The target is a glutaredoxin-like protein from Paulinella: MQLILFTRPGCCLCEGLAKRLALISLPFSIILVNIDKSSKLKLIYNYRVPVLAQRLNGECRELAVISPRLKGTGLMNWLTRNIEL

The starting binder is a 123-residue nanobody: QVQLVESGGGLVQAGGSLRLSCAASGATDSINKMTWFRQAPGKEREFVAAVLVLFGVTTYLPSVKGRFTISRDNAKNTVYLQMSSLKPEDTAVYYCGGIRNIGPPRGNSADYWGQGTQVTVSS

A model of the two together, with the target as the first chain:
């Protein structure tokens, strides 16, 4: 199981979320994807980033929008409640 | 394929400075975090510093914070470790690592490794 953060350069909310995710220890990987490197991904995510999605069994499922104020243990607990195992 | 090549190691007196470089080549788009690790003789490899490639967010081992600075030149695909106020306990082989996962590394591991560069700090 893996999380994907769809992002773009210059996105302040994306940078903030990436920074907060980089500080928490999780039993799974979080991968950044720069949507500007794919016309397909831009079509899907262009004005929607940041989008956090779960990759499970070859399927991607978008998670709910994460509050900009959620960090540390609160963010970890939120992820645990919102990720399917 | 990704190749990482470190340079800039050497012998330096305590209190001195060194700048390490790590040049990345190949399919580097898959690398989301660049990391420096170090390993002293008889010790386990330890995390030193990391930078998120896309956003420039940095993280440091507490004992080097304020003395070491990680930075990246996007145009050259090169990561630097500027080391100042060096101490004998900083003596180690320094390794550059490329990592796809942005979270804290598990077991001080990377997906891609350089060969390492020796740093020796004499008192």
């Amino acid at each position: 199981m893996q999380l994907i953060l769809f992002t773009r350069p210059g996105c302040c909310l994306c940078e903030g979320l990436a920074k907060r995710l980089a500080l928490i220890s999780l039993p799974f990987s979080i991968i950044l994807v720069n949507i500007d490197k794919s016309s397909k991904l831009k079509l899907i995510y262009n004005y929607r980033v940041p989008v956090l999605a779960q990759r499970l069994n070859g399927e991607c499922r978008e998670l709910a929008v994460i509050s900009p104020r959620l960090k540390g243990t609160g963010l970890m607990n939120w992820l645990t409640r919102n990720i399917e195992l | 394929q990704v190749q990482l090549v470190e340079s800039g190691g050497g012998l330096v007196q305590a209190g001195g400075s060194l700048r390490l470089s790590c040049a990345a080549s190949g399919a580097t788009d898959s690398i989301n975090k660049m990391t420096w690790f170090r390993q002293a003789p008889g010790k386990e490899r330890e995390f030193v510093a990391a930078v998120l490639v896309l956003f420039g967010v940095t993280t440091y081992l507490p004992s080097v914070k304020g003395r070491f600075t990680i930075s990246r030149d996007n145009a050259k695909n090169t990561v630097y470790l500027q080391m100042s106020s060096l101490k004998p306990e900083d003596t180690a082989v320094y390794y550059c690592g490329g990592i796809r996962n942005i979270g804290p590394p598990r077991g001080n591991s990377a997906d891609y490794w350089g060969q390492g560069t020796q740093v020796t700090v004499s008192s």

The site spans a target helix bearing Cys14, Glu15, Ala18 and Ala22, the loop after it, and strand residues including Thr7 and Ser29 to Asn34. The nanobody's CDR2 lies against the helix, while CDR1 and CDR3 hydrogen-bond to the strand backbone. Numbering is sequential along each chain and follows no antibody scheme. None of these binders has been made or assayed, so all structures and binding effects are computed.

The first substitution, L52G, removes a CDR2 side chain that rests on the target's Ala18. Built from the starting design, this variant is predicted to be much the weaker binder. No reliable bound arrangement emerges, perhaps because glycine both leaves a hydrophobic gap and loosens the loop. Leu52 stays.

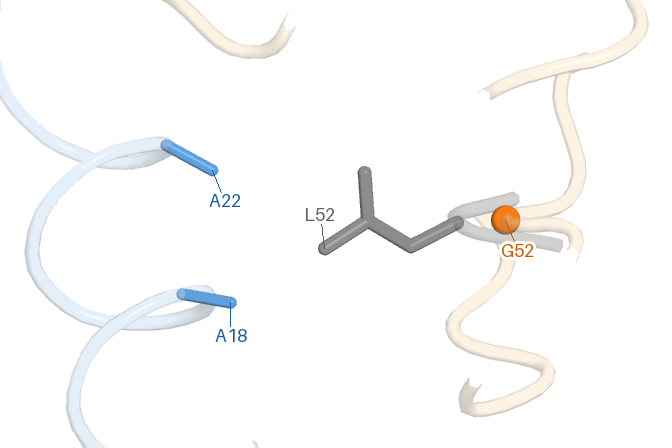
L52G beside target Ala18 and Ala22, with the old side chain gray, the new residue orange and the target's residues blue. Each close-up shows one of several predicted models, with close polar atoms joined by dashes; the description keeps to bonds found in a majority of the models.

In CDR3, Ile102 touches the target's Ile30 and Leu32 and shares a backbone hydrogen bond with Ile30. With I102Y, predicted binding goes down sharply. The nanobody cannot be placed with confidence, which suggests that the large ring fits poorly against the strand. Ile102 is kept.

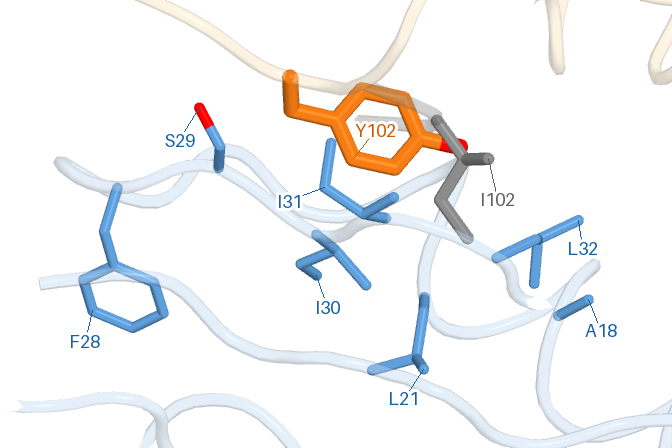
I102Y, overlaid on the earlier pose, near target Ala18, Leu21, Ile30 and Leu32.

Asn32 in CDR1 contacts the target's Leu32 and hydrogen-bonds to its backbone. When N32Q is introduced, the modelled complex is tighter. Gln32 keeps both interactions and reaches target Ile31, probably thanks to its extra methylene. The binder's Leu52 and Leu54 also gain contact with target Ala22 and Leu32, respectively, although its Pro104 leaves Ala22 and its Asp29 loses a salt bridge to target Lys37. This variant becomes the current lead.

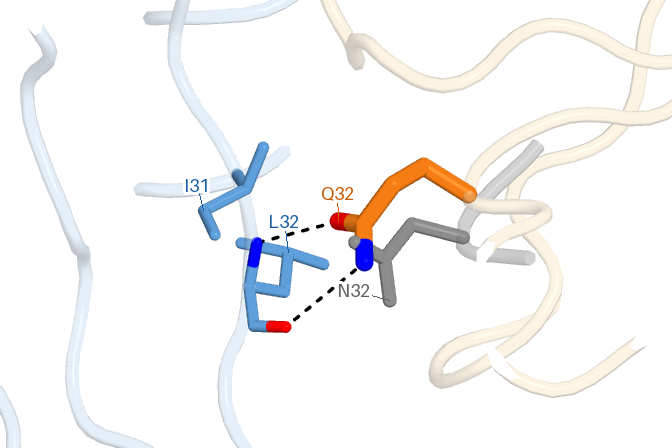
N32Q beside target Ile31 and Leu32.

The binder's Ile102 now touches target Ala22 as well as Ile30 and Leu32. Where I102D is made, predicted affinity falls steeply. No dependable pose is found, plausibly because a carboxylate is costly to bury among nonpolar side chains. The current lead stands.

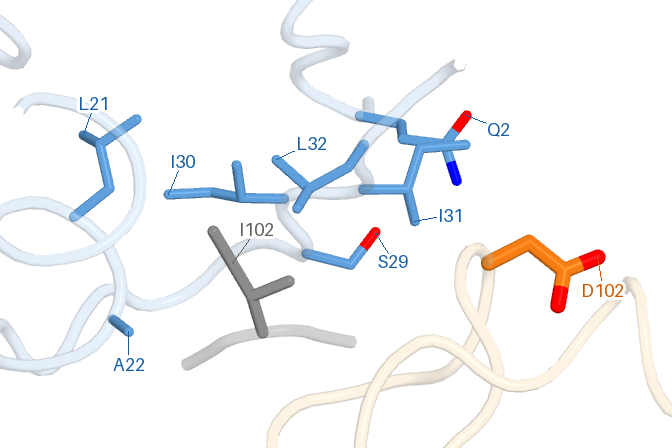
I102D, overlaid on the earlier pose, near target Ala22, Ile30 and Leu32.

I102T replaces the same strand-facing isoleucine with a smaller residue that shares its beta branch. Built from the current lead, this variant is computed to bind far more weakly. Its placement is uncertain, and it is dropped. Branching alone seems unable to replace isoleucine's nonpolar bulk.

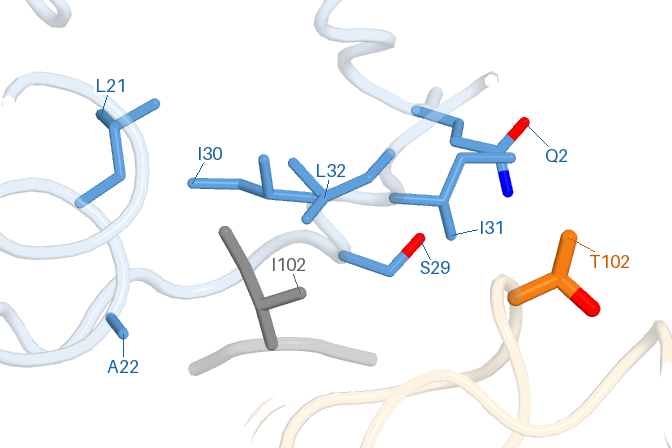
I102T, overlaid on the earlier pose, near target Ala22, Ile30 and Leu32.

Phe55 in CDR2 sits between helix and strands, against the target's Thr7, Cys14, Glu15, Ala18 and Leu32. With F55W, expected binding drops a long way. No convincing complex results, and the likely explanation is that the indole is too large for this recess. The substitution is discarded.

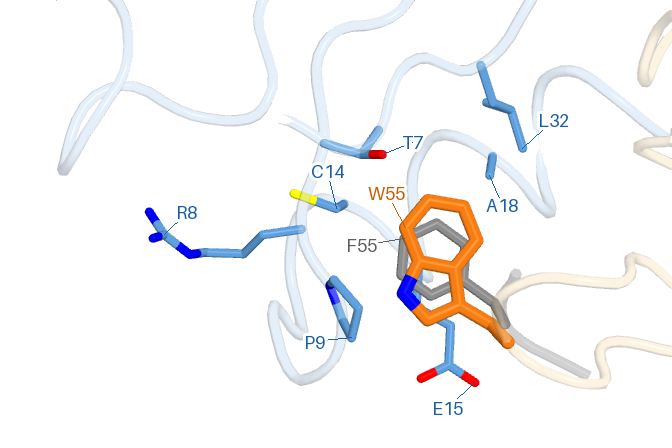
F55W among target Thr7, Cys14, Glu15, Ala18 and Leu32.

F55D exchanges the ring in that recess for a short acid. When it is introduced, the predicted complex is much weaker. The pose is unresolved, but aspartate would presumably give up hydrophobic contact and bring a like charge near target Glu15. The current lead is unchanged.

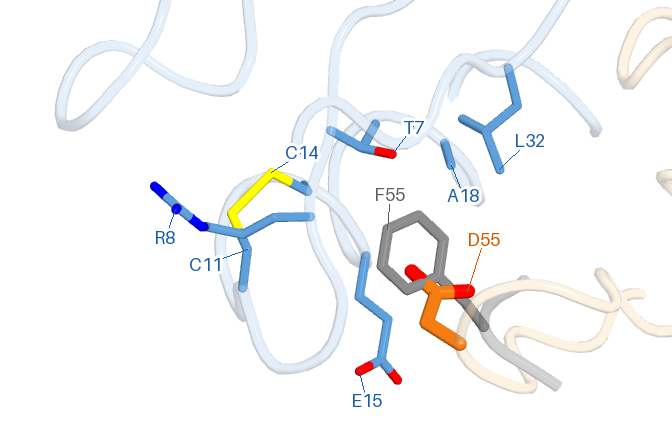
F55D among target Thr7, Cys14, Glu15, Ala18 and Leu32.

Asn101 in CDR3 lies against the target's Ser29 and hydrogen-bonds to the backbone of its Ile30. Where N101H is made, computed affinity climbs. His101 retains the Ser29 contact but loses the hydrogen bond, while the binder's Pro104 picks up target Leu23. These contacts do not clearly explain the gain. The current lead is now N32Q/N101H.

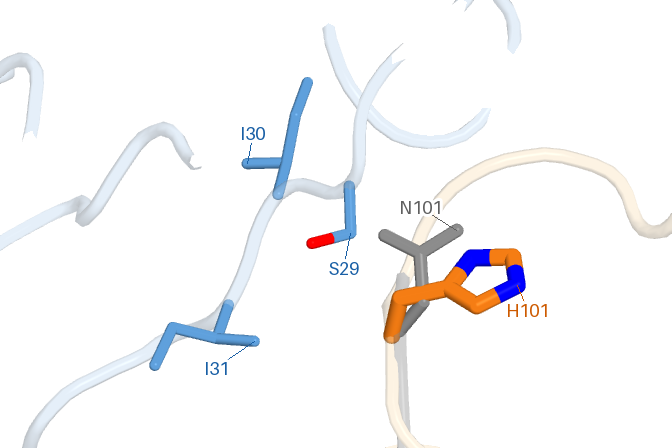
N101H beside target Ser29, Ile30 and Ile31.

F55L puts an aliphatic side chain where the phenyl ring meets target Thr7, Cys14, Glu15, Ala18 and Leu32. Set against the current lead, this variant is predicted to be the stronger binder. Leu55 keeps all those partners except Ala18. The neighboring Leu54 gains target Pro9, and the binder's Ile102 loses target Ala22. Leucine may fit the recess more comfortably than either aromatic residue while supplying the nonpolar surface that aspartate lacks. F55L is carried forward.

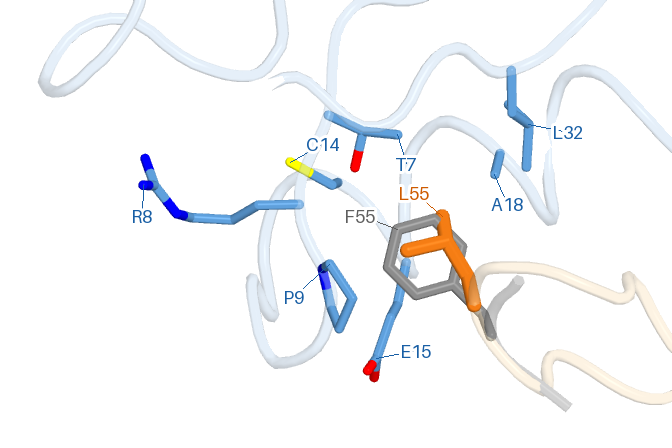
F55L among target Thr7, Pro9, Cys14, Glu15, Ala18 and Leu32.

Ile99 in CDR3 has no persistent contact with the target. With I99A, predicted binding stays about where it was. Ala99 also makes no lasting contact. Elsewhere, the binder's Leu52 gains target Ala22 and its Thr59 gains Lys19 and Leu23, while its Pro104 loses target Leu23, Ile24 and Ser25. These shifts may cancel, and Ile99 is retained.

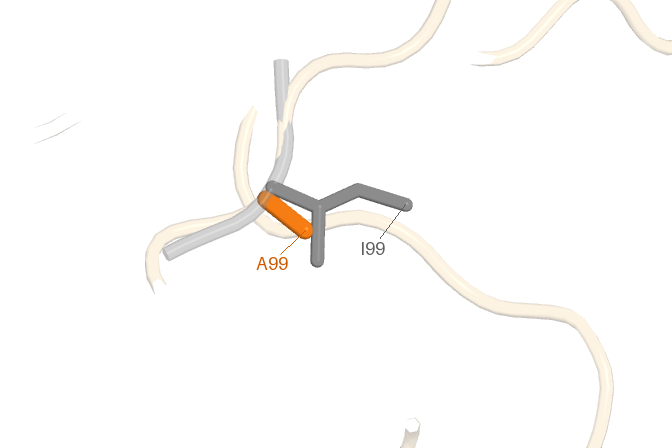
I99A, with no target residue near enough to be drawn.

Lys33 in CDR1 likewise lacks a steady partner on the target. When K33R is introduced, the modelled complex is tighter. Arg33 hydrogen-bonds to the backbone of target Ala22, and the binder's Leu52 and Thr59 settle against Ala22 and Leu23, respectively. The guanidinium group, with its longer reach and multiple donors, probably secures this end of the helix. K33R joins the current lead.

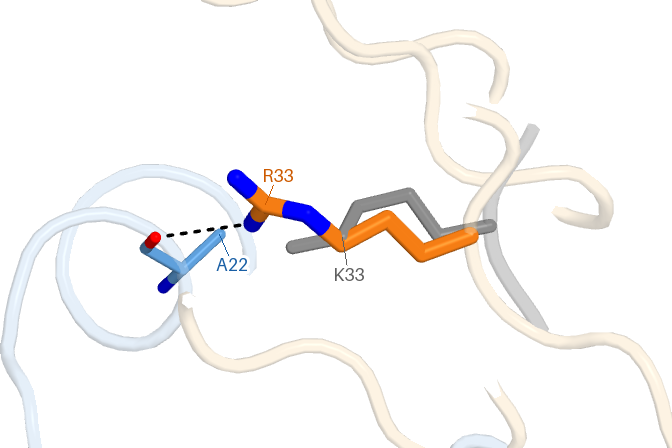
K33R beside target Ala22.

The binder's Leu55 contacts target Thr7, Cys14, Glu15 and Leu32. Where the reversion L55F is made, predicted affinity falls sharply. The ring regains target Ala18, but the binder's Leu54 loses target Pro9 and its Val57 loses Glu15. The bulkier residue appears to gain its own contact at the expense of its neighbors. Leu55 stays.

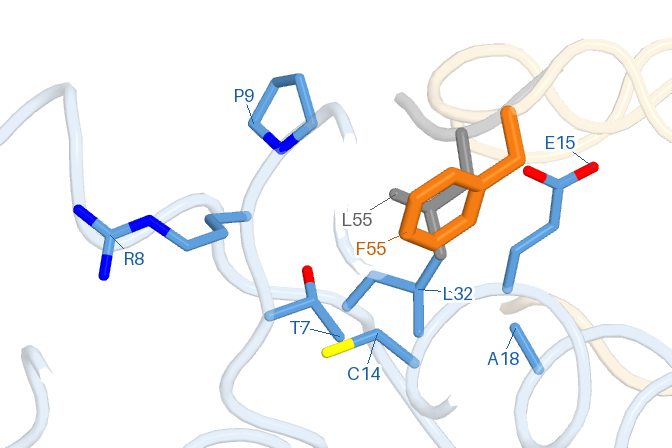
L55F among target Thr7, Pro9, Cys14, Glu15, Ala18 and Leu32.

L52V shortens the CDR2 leucine that now rests on target Ala18 and Ala22. Built from the current lead, this variant is expected to be a far weaker binder. Val52 loses both alanines and only grazes target Leu32, although the binder's Ile102 gains Ala18. Together with the glycine result, this suggests that leucine's length is needed to reach the helix. Leu52 is kept.

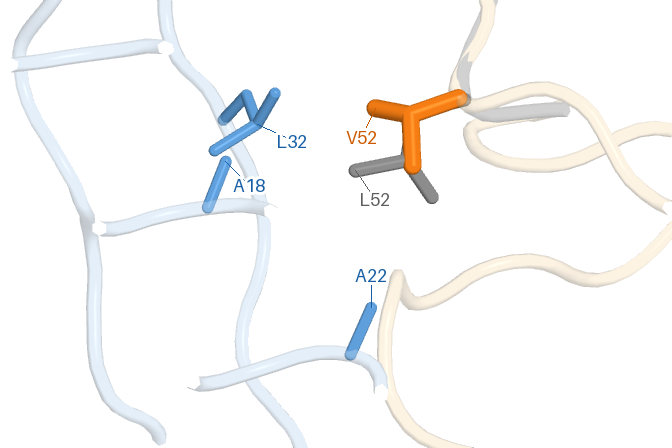
L52V near target Ala18, Ala22 and Leu32.

Gly103 in CDR3 makes only glancing contact with target Leu21, Ala22 and Ile24. With G103S, computed binding stays roughly level. Ser103 also brushes target Leu26 and Ile30, and the adjacent Pro104 gains contact with target Ala22 and a backbone hydrogen bond to Ser25. Why these additions bring no clear benefit is not evident, and the substitution is not adopted.

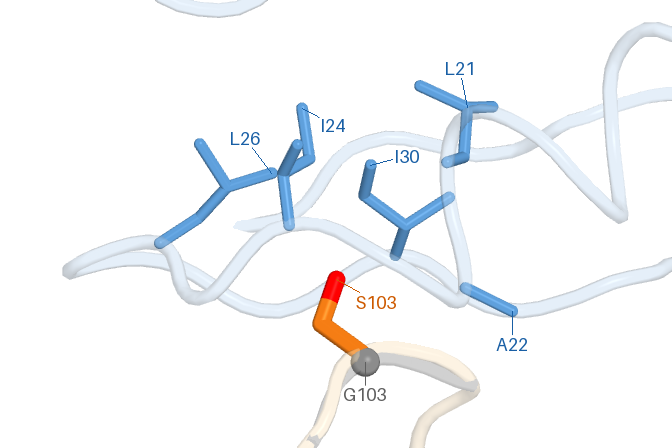
G103S among target Leu21, Ala22, Ile24, Leu26 and Ile30.

Leu54 in CDR2 covers the target's Pro9, Leu32 and Asn34. When L54R is introduced, the predicted complex is much weaker. Arg54 still touches Leu32 and hydrogen-bonds to its backbone, but loses Pro9 and Asn34. The new bond probably cannot repay the lost packing and the cost of partly burying a charge. Leu54 remains.

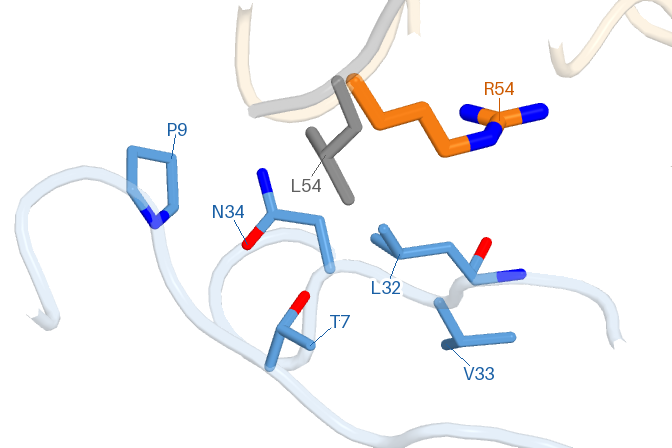
L54R near target Pro9, Leu32 and Asn34.

Arg106 in CDR3 holds no stable target contact in the current lead. Where R106I is made, predicted affinity is essentially preserved. Ile106 merely skims target Ser25, consistent with a peripheral position that contributes little. The current lead keeps its arginine.

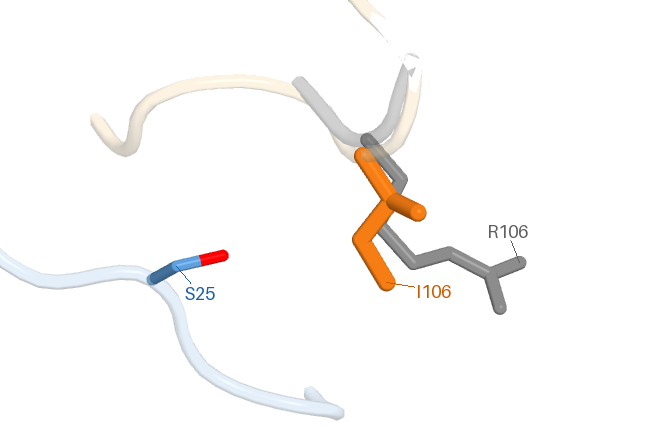
R106I beside target Ser25.

The best design overall is N32Q/K33R/F55L/N101H. It has a confidently modelled interface and is predicted to bind far better than the starting nanobody.

Its sequence is: QVQLVESGGGLVQAGGSLRLSCAASGATDSIQRMTWFRQAPGKEREFVAAVLVLLGVTTYLPSVKGRFTISRDNAKNTVYLQMSSLKPEDTAVYYCGGIRHIGPPRGNSADYWGQGTQVTVSS

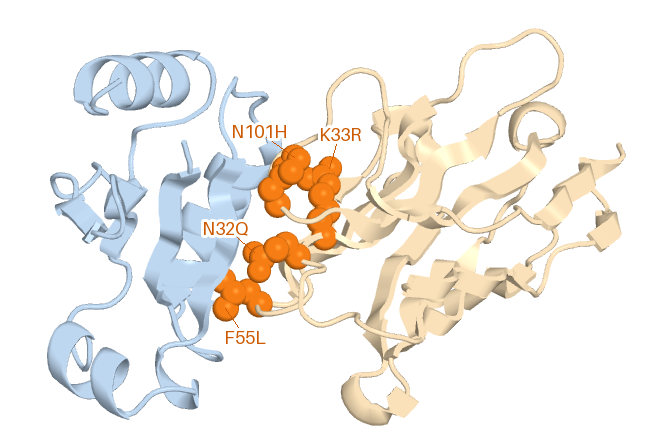
The final complex, with the target pale blue, the binder pale orange and the side chains of N32Q/K33R/F55L/N101H as orange spheres.

For this target, the predictions favor a core of medium-sized aliphatic side chains. The binder's Leu52 reaches the helix alanines, Leu54 covers target Pro9 and Leu32, Leu55 occupies the recess beside target Cys14, and Ile102 lies on the strand while pairing with its backbone. Around that core they favor long polar side chains that reach the target's backbone, namely Gln32 and Arg33, along with histidine at binder position 101, whose advantage is less easily explained.

Binder positions 99, 103 and 106 each tolerate the one substitution tried, without clear predicted gain. The changes to avoid lie in the core: aromatic rings at 55 or 102, shorter side chains at 52, arginine at 54, aspartate at 55 or 102, and threonine at 102. There the predictions reward a close nonpolar fit more than added bulk or an extra hydrogen bond.